# Fitting a minibinder to a CBS domain protein

The binder covers a largely helical surface on its target, a CBS domain protein from Rhodospirillales. Valine, alanine and leucine side chains form a nonpolar patch there, bordered by aspartates, arginines and a short loop. The binder is a 68-residue minibinder. All structures and outcomes described here are computed predictions, untested by experiment.

Target sequence: MRVAEIMTRDVHFLSPDASVQQAARLMAELDVGALPVGEAADLRGILTDRDVLIRVVAQGRDPATTPVAAVMSSDVLTCTGEEPVEAVLLRMESRQVRRVPVLEEGRVVGMLGARAILAVAGKAAADDGGPGGRGPLR

Starting binder sequence: MKKMKIKNKEDWEFLKTTAKIMEDNGGDLAEVFVYLEPEDRRRLAKDLGIDEEDLRKIEEIVEEREKR

Predicted starting complex, target first:
Amino acid sequence: MRVAEIMTRDVHFLSPDASVQQAARLMAELDVGALPVGEAADLRGILTDRDVLIRVVAQGRDPATTPVAAVMSSDVLTCTGEEPVEAVLLRMESRQVRRVPVLEEGRVVGMLGARAILAVAGKAAADDGGPGGRGPLR
Amino acid sequence: MKKMKIKNKEDWEFLKTTAKIMEDNGGDLAEVFVYLEPEDRRRLAKDLGIDEEDLRKIEEIVEEREKR
């Protein structure tokens, strides 16, 4: 299975100048735990829910006045759509990251998350389609 | 470990938002609860719909981590 087959293609970016409060609101609205920072052609970093907890909340910083650039991770693990998902998962585990931007020709075209990988790995167990398997009802 | 100072309603709401994002995206709530005083843990658990049995399990994980 290739990354392009399971990646999320609707990628939203944070401005480096956005507040952490704005970033967390967008994460909640989109139901994601990480957002890339910058633009599709200019990836500057990634901000995760864990970064927000550790670098903002636990430090007593004001999320309304703390810019994303001040607390984002700028050393971003990336991958391509052609890569096998298993190879990327090994790198994600090694780097202890749960979200990876997917690049094609220097542009971000998707996001690969641990949740999407786990959904694929568990799909056979969930395929029975019974009342307990009504995923979209919740 | 240094505990969070939650000074007002806005700080509390942001903590809840962060914890909810983490919970919904496969995060470990023990990473949140380790920063809270006991009364704040109970308050957050109530707000997130975490019952007392599950809170006790989270607190056991936190206690184990604090032994370091």

The binder's first helix lies across the patch, presenting F14, L15, T18, I21 and M22, with D24 and N25 near the target loop. Its second helix supplies E31, V32 and Y35, and M4 reaches in from near the amino terminus. Each variant makes one or more swaps in the incumbent, the best design so far. Swaps always refer to binder positions.

## 1. M4L+F14Y+I21F

Relative to the starting design, M4L+F14Y+I21F is predicted to make a far poorer binder. In the incumbent, M4 rests on target V57 and A58, F14 sits among target V20, A24, V52, V57 and P63, and I21 meets target A24, M27, A28 and D49. The variant cannot be placed reliably on the target. An added hydroxyl at 14 or a ring at 21 could crowd these sites, but no single swap can be blamed. The starting design stays.

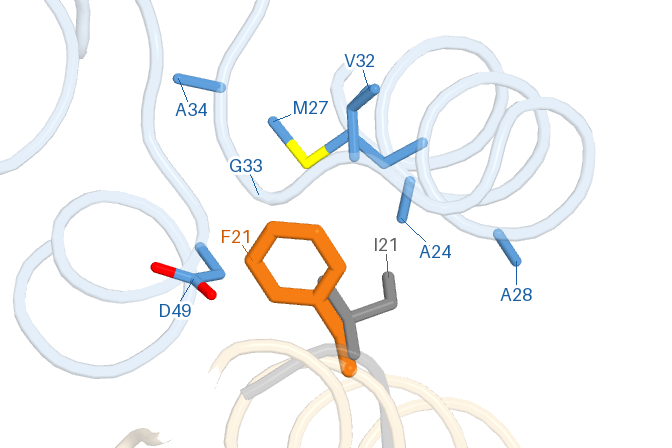
I21F is laid onto the earlier pose near target A24, M27, A28 and D49, with the old side chain gray, the new one orange and target residues blue. In every panel, a dashed line is a polar contact in that particular model; a bond that most other predictions lack is treated as absent in the text.

## 2. M4I

Introduced into the incumbent, M4I produces a large gain in predicted binding. Isoleucine at this loop position lies against target V57 and A58, just as methionine does. With the partners unchanged, the gain may come from shape: a branched, less flexible side chain can cover a small nonpolar surface while giving up less freedom of motion. M4I is carried forward.

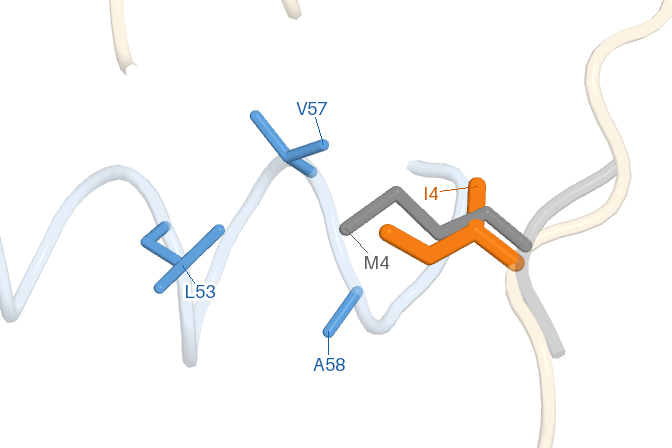
M4I is shown beside target L53, V57 and A58.

## 3. E31D

With E31D, predicted affinity for the target worsens. Binder E31, on the second helix, both lies against target R50 and forms a salt bridge with it. Aspartate keeps the salt bridge but, being one methylene shorter, loses the packing. This suggests that length matters here as well as charge. Glutamate is retained.

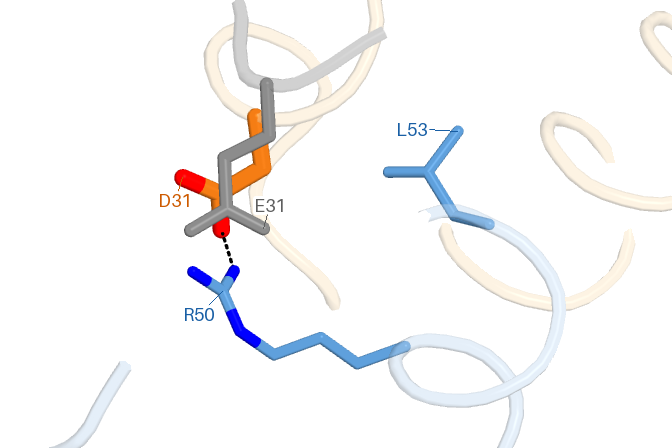
E31D is shown with target R50 and L53.

## 4. V32F

If V32F is introduced, binding is expected to weaken sharply. Binder V32, on the second helix, touches target L53. Phenylalanine reaches both L53 and V57 of the target, but binder Y35 loses the contact with target L53 that it has in the incumbent. The ring probably wins its extra contact by displacing a neighbor, and the swap is dropped.

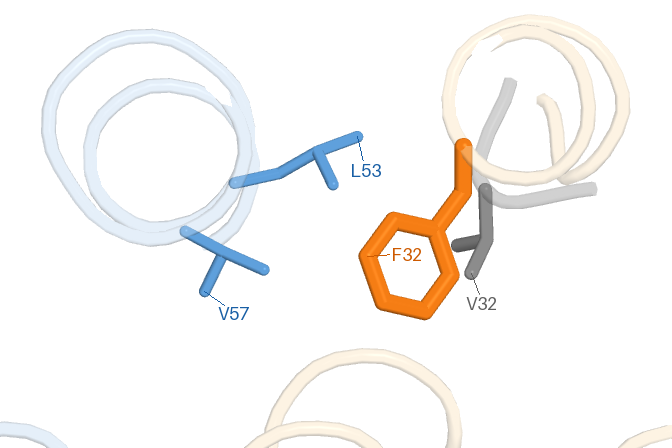
V32F appears next to target L53 and V57.

## 5. V32I

The prediction classes V32I as affinity-reducing. Isoleucine touches target L53 as valine does, so the contacts alone do not explain the loss. Since a small enlargement does harm and the bulkier phenylalanine does more, room at this position seems limited. Valine stays.

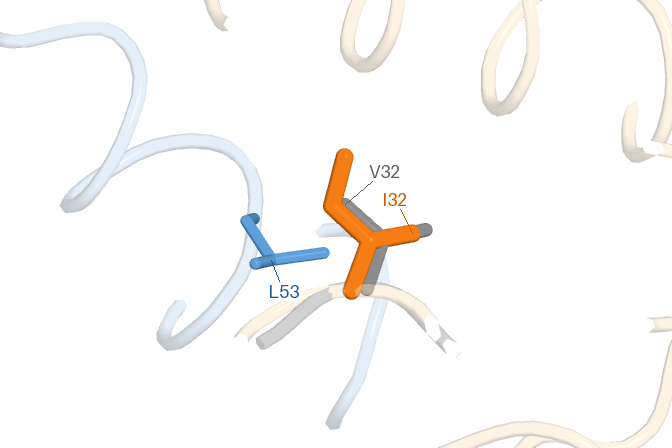
V32I appears next to target L53.

## 6. L29M

The predicted binding outcome for L29M, compared with the incumbent, is a gain. Neither residue at this second-helix position makes lasting contact with the target. Flexible methionine might help the binder's own helices settle together, though the interface offers no direct explanation. L29M joins M4I in the incumbent.

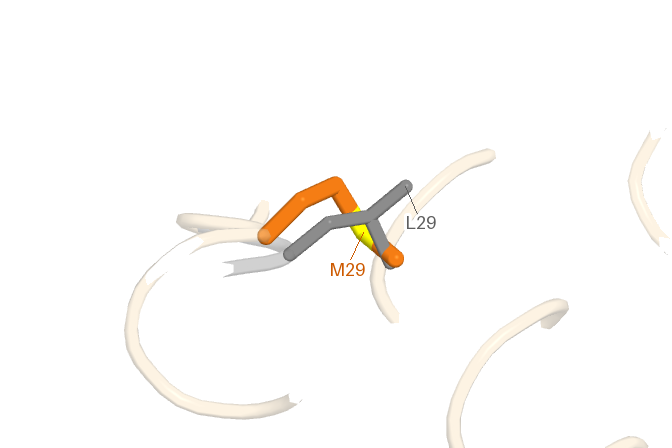
L29M is shown with no target residue near enough to draw.

## 7. I21V+M22F+E31R

Relative to the incumbent, I21V+M22F+E31R makes a much poorer predicted binder. Beforehand, I21 lies against target A24, M27, A28 and D49, M22 covers target D49 and L53, and E31 pairs with target R50. Afterward, no dependable binding arrangement emerges. Arginine at 31 would face a like charge, while the other swaps remove and add bulk on the first helix. Any of these could contribute, and none is kept.

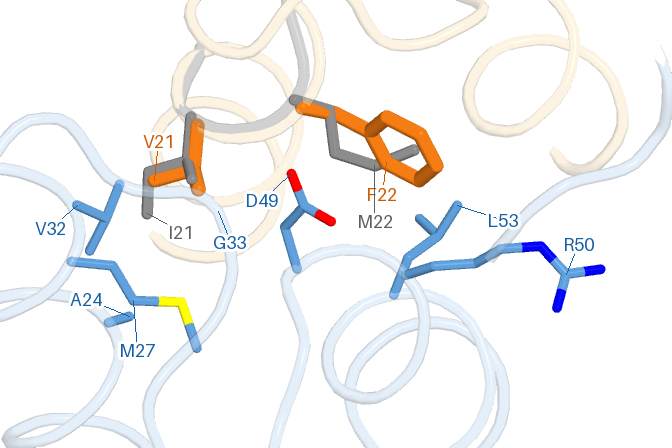
I21V and M22F are superimposed on the earlier pose near target A24, M27, D49, R50 and L53.

## 8. T18V

Introduced into the incumbent, T18V produces essentially no net change in modelled binding. T18, on the first helix, touches target V52, L53 and V57. Valine keeps V52 and L53 but not V57, and binder F14 loses touch with target V20. Exchanging a hydroxyl for a methyl should suit a nonpolar surface, but the lost contacts may offset that benefit. The incumbent keeps threonine.

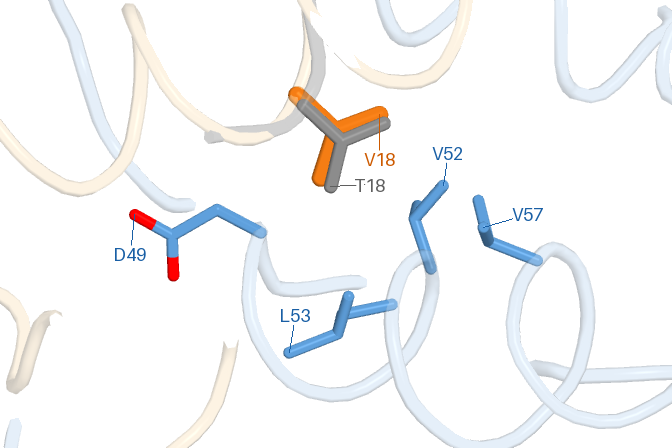
T18V is shown among target D49, V52, L53 and V57.

## 9. L15V+I21L+G27D

With L15V+I21L+G27D, computed affinity falls steeply. In the incumbent, L15 rests on target V57, I21 occupies its site by target A24 and M27, and G27 sits in the loop after the first helix without a stable target contact. The variant has no well-defined position on the target. Reshaped helix side chains and a stiffer loop are both plausible causes that this variant cannot separate. All three swaps are discarded.

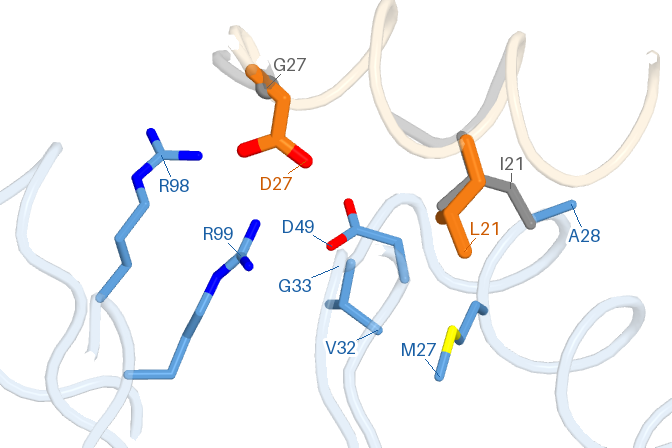
I21L and G27D are laid onto the earlier pose near target M27, A28, D49, R98 and R99.

## 10. G27L

If G27L is introduced alone, binding is predicted to weaken greatly. Although binder G27 has no steady partner on the target, leucine in its place leaves the complex without a reliable arrangement. Glycine allows backbone angles that other residues strain to adopt, and it takes up little space. The loop probably needs one of these properties, so a residue can matter without touching the target. Glycine stays.

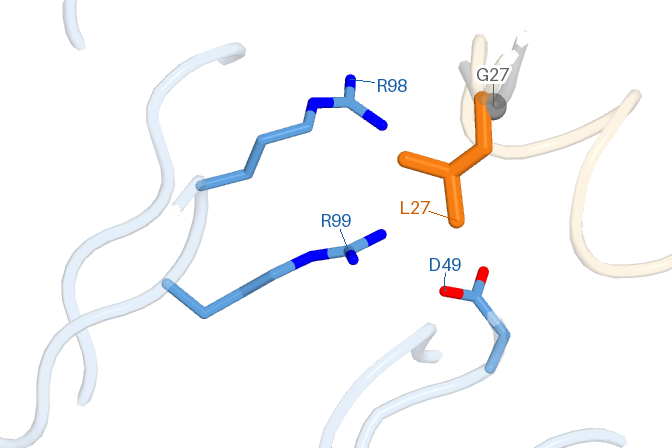
G27L is superimposed on the earlier pose beside target D49, R98 and R99.

## 11. N25R

N25R is classed by the prediction as strongly affinity-reducing. N25, at the end of the first helix, nestles against target V32 and G33 and hydrogen bonds to the G33 backbone. Arginine still touches both, but bonds instead to the backbone of target D31 and presses its positive charge close to target R115. Binder D24 also loses its backbone hydrogen bond to target R115, and binder T18 leaves target V57. Repulsion and excess length likely unsettle this edge. Asparagine is retained.

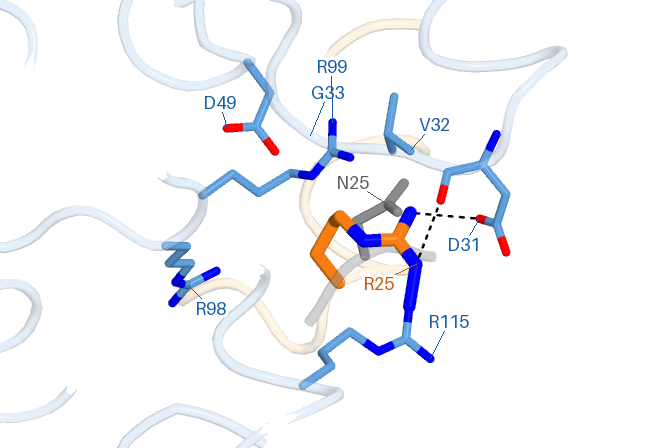
N25R is shown with target D31, V32, G33 and R115.

## 12. D24N

Against the incumbent, the predicted outcome for D24N is a wash. D24, on the first helix, lies near the like-charged target D31 and makes a backbone hydrogen bond to target R115. Neutral asparagine only grazes either residue. Relief from repulsion may be balanced by loss of the hydrogen bond. The incumbent is unchanged.

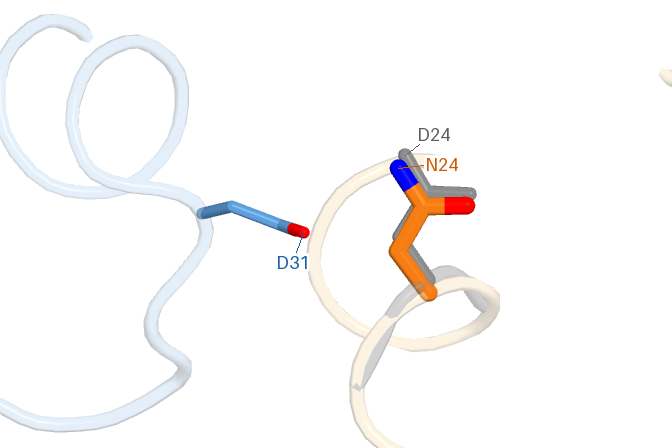
D24N is shown near target D31.

## 13. I4T

Relative to the incumbent, I4T is expected to make a far weaker binder. Isoleucine sits against target V57 and A58, whereas threonine hardly reaches them. Both side chains branch next to the backbone, so branching alone appears insufficient. Together with M4I, this suggests that the loop position needs nonpolar bulk in a compact shape. Isoleucine stays.

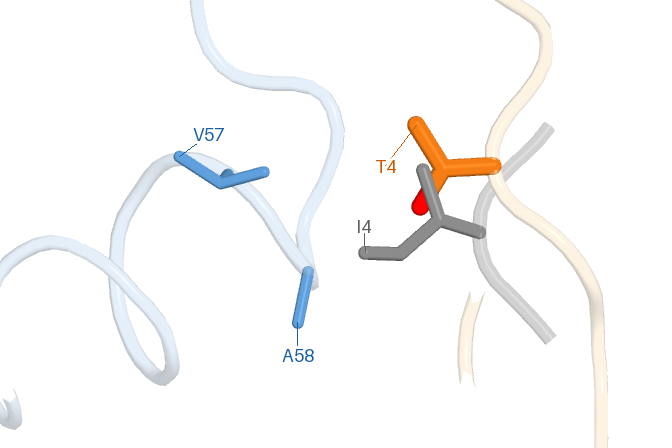
I4T appears beside target V57 and A58.

## 14. N25T+V32A+Y35Q

Introduced into the incumbent, N25T+V32A+Y35Q produces a large loss in predicted binding. Before the swaps, N25 bonds to the backbone of target G33, binder V32 touches target L53, and Y35 covers target L53 and A58. The variant yields no trustworthy placement. It may lose both a polar anchor and nonpolar cover, though the share of each swap is unknown. None is carried forward.

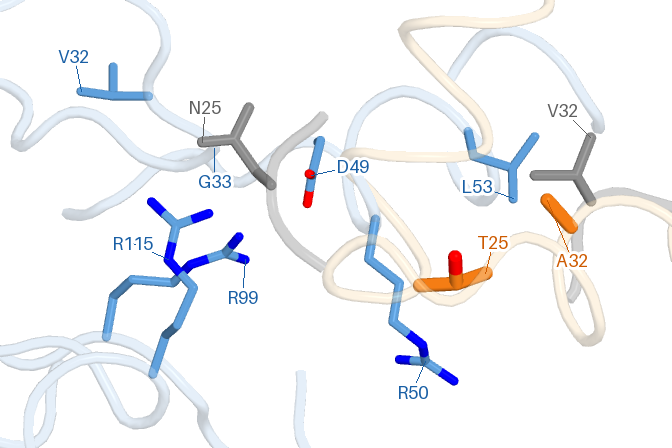
N25T and V32A are laid onto the earlier pose near target V32, G33, R50 and L53.

## 15. V34G+D40N+R68Q

With V34G+D40N+R68Q, predicted affinity improves. These positions lie in the second helix, the third helix and the carboxyl-terminal tail, and none holds a target contact before or after. Elsewhere, binder M22 gains a contact with target R50. A small adjustment within the binder may be responsible, but it cannot be assigned to one swap. All three enter the incumbent.

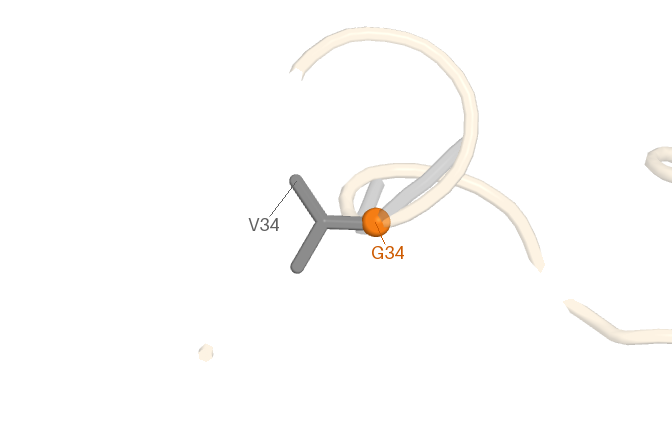
V34G is shown with no target residue close enough to include.

## 16. E31W

If E31W is introduced, binding is expected to weaken severely. Glutamate lies along target R50 and pairs with its charge, while the tryptophan variant finds no convincing position on the target. Tryptophan can stack against arginine, but it cannot form a salt bridge and may be too large here. Read alongside E31D, the result points to a need for both negative charge and reach. Glutamate stays.

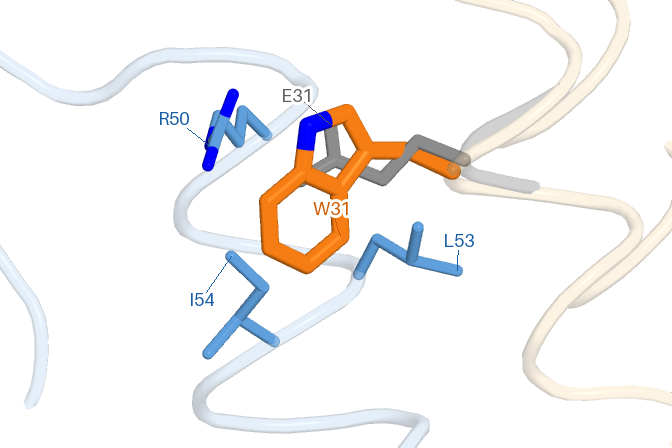
E31W is shown with target R50, L53 and I54.

## 17. Y35F

The prediction classes Y35F as strongly affinity-reducing. In the incumbent, Y35 on the second helix covers target L53, I54 and A58. Phenylalanine keeps these and adds target V57, while binder D24 loses its backbone hydrogen bond to target R115. The tyrosine hydroxyl has no identified partner on the target, so the contacts do not readily explain so large a loss. Removing it may shift how the binder sits. Tyrosine is retained.

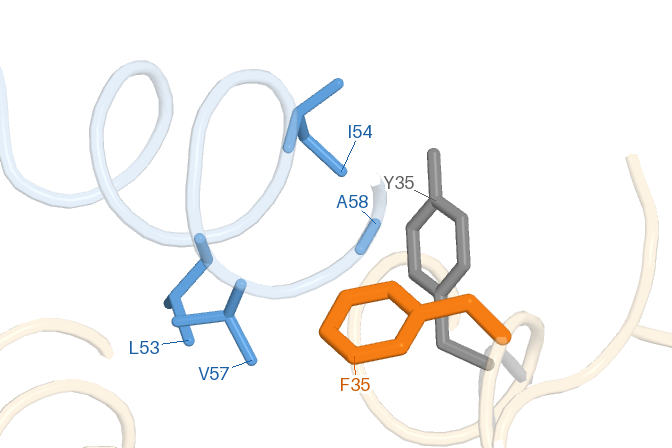
Y35F appears among target L53, I54, V57 and A58.

## 18. F14W

The computed binding outcome for F14W, measured against the incumbent's prediction, is a large loss. F14, on the first helix, fits among target V20, A24, V52, V57 and P63. Tryptophan keeps A24 and P63 and picks up target Q21, but loses the valines. The larger ring apparently cannot enter the hollow and rests nearer its rim. Phenylalanine stays.

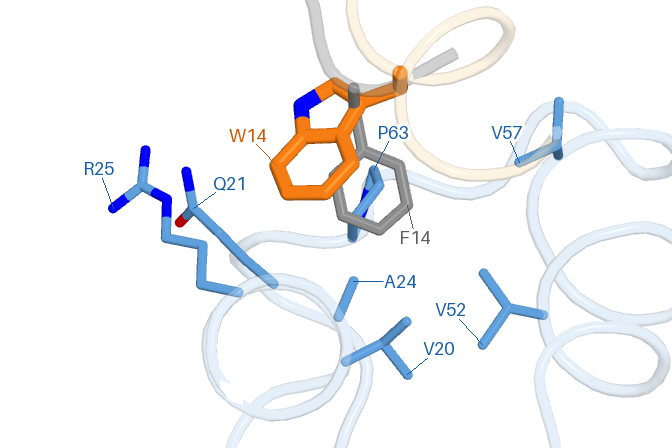
F14W is shown with target V20, Q21, A24, V52, V57 and P63.

## The resulting design

The best design is variant 15, which carries M4I+L29M+V34G+D40N+R68Q. It is predicted to bind far better than the starting design, and its interface is modelled with confidence. Of the changed residues, only I4 is in steady contact with the target.

Final binder sequence: MKKIKIKNKEDWEFLKTTAKIMEDNGGDMAEVFGYLEPENRRRLAKDLGIDEEDLRKIEEIVEEREKQ

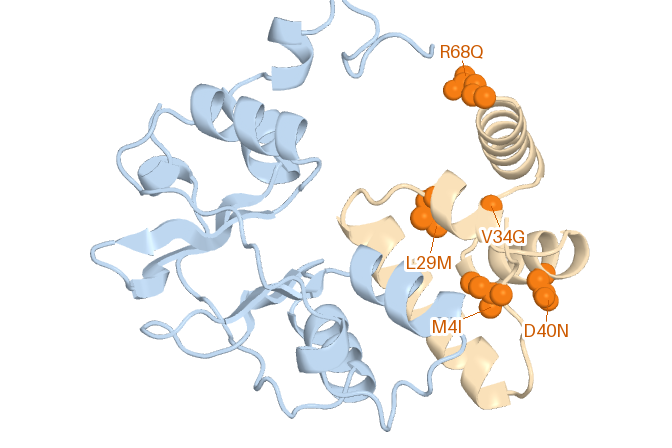
The final complex is shown with the target pale blue, the binder pale orange and the side chains that differ from the start as orange spheres.

## What this target wants from a binder

The predictions favor closely fitted cover over the nonpolar patch around target V52, L53, V57 and A58. On the binder, this means isoleucine at 4, phenylalanine at 14 and tyrosine at 35, with threonine or valine serving about equally at 18. Binder L15, I21 and M22 complete the cover, although they are altered only in combinations and their individual preferences remain open. Valine fares better than larger residues at binder position 32, even though it is not among the final design's steady contacts.

At the polar border, the predictions favor glutamate at binder position 31 to pair with target R50, and asparagine at 25 to bond with the backbone of target G33. Binder D24 and G26 add backbone hydrogen bonds to target R115 and R98, respectively, though asparagine is tolerated at 24. Glycine is favored at 27 in the adjoining binder loop.

The changes to avoid in the binder, by these predictions, are extra bulk at 14, 27 or 32, a small polar residue at 4, arginine at 25, a shorter acid or a large aromatic at 31, and removal of the hydroxyl at 35. Positions away from the interface also deserve attention, since swaps there can improve predicted binding without touching the target.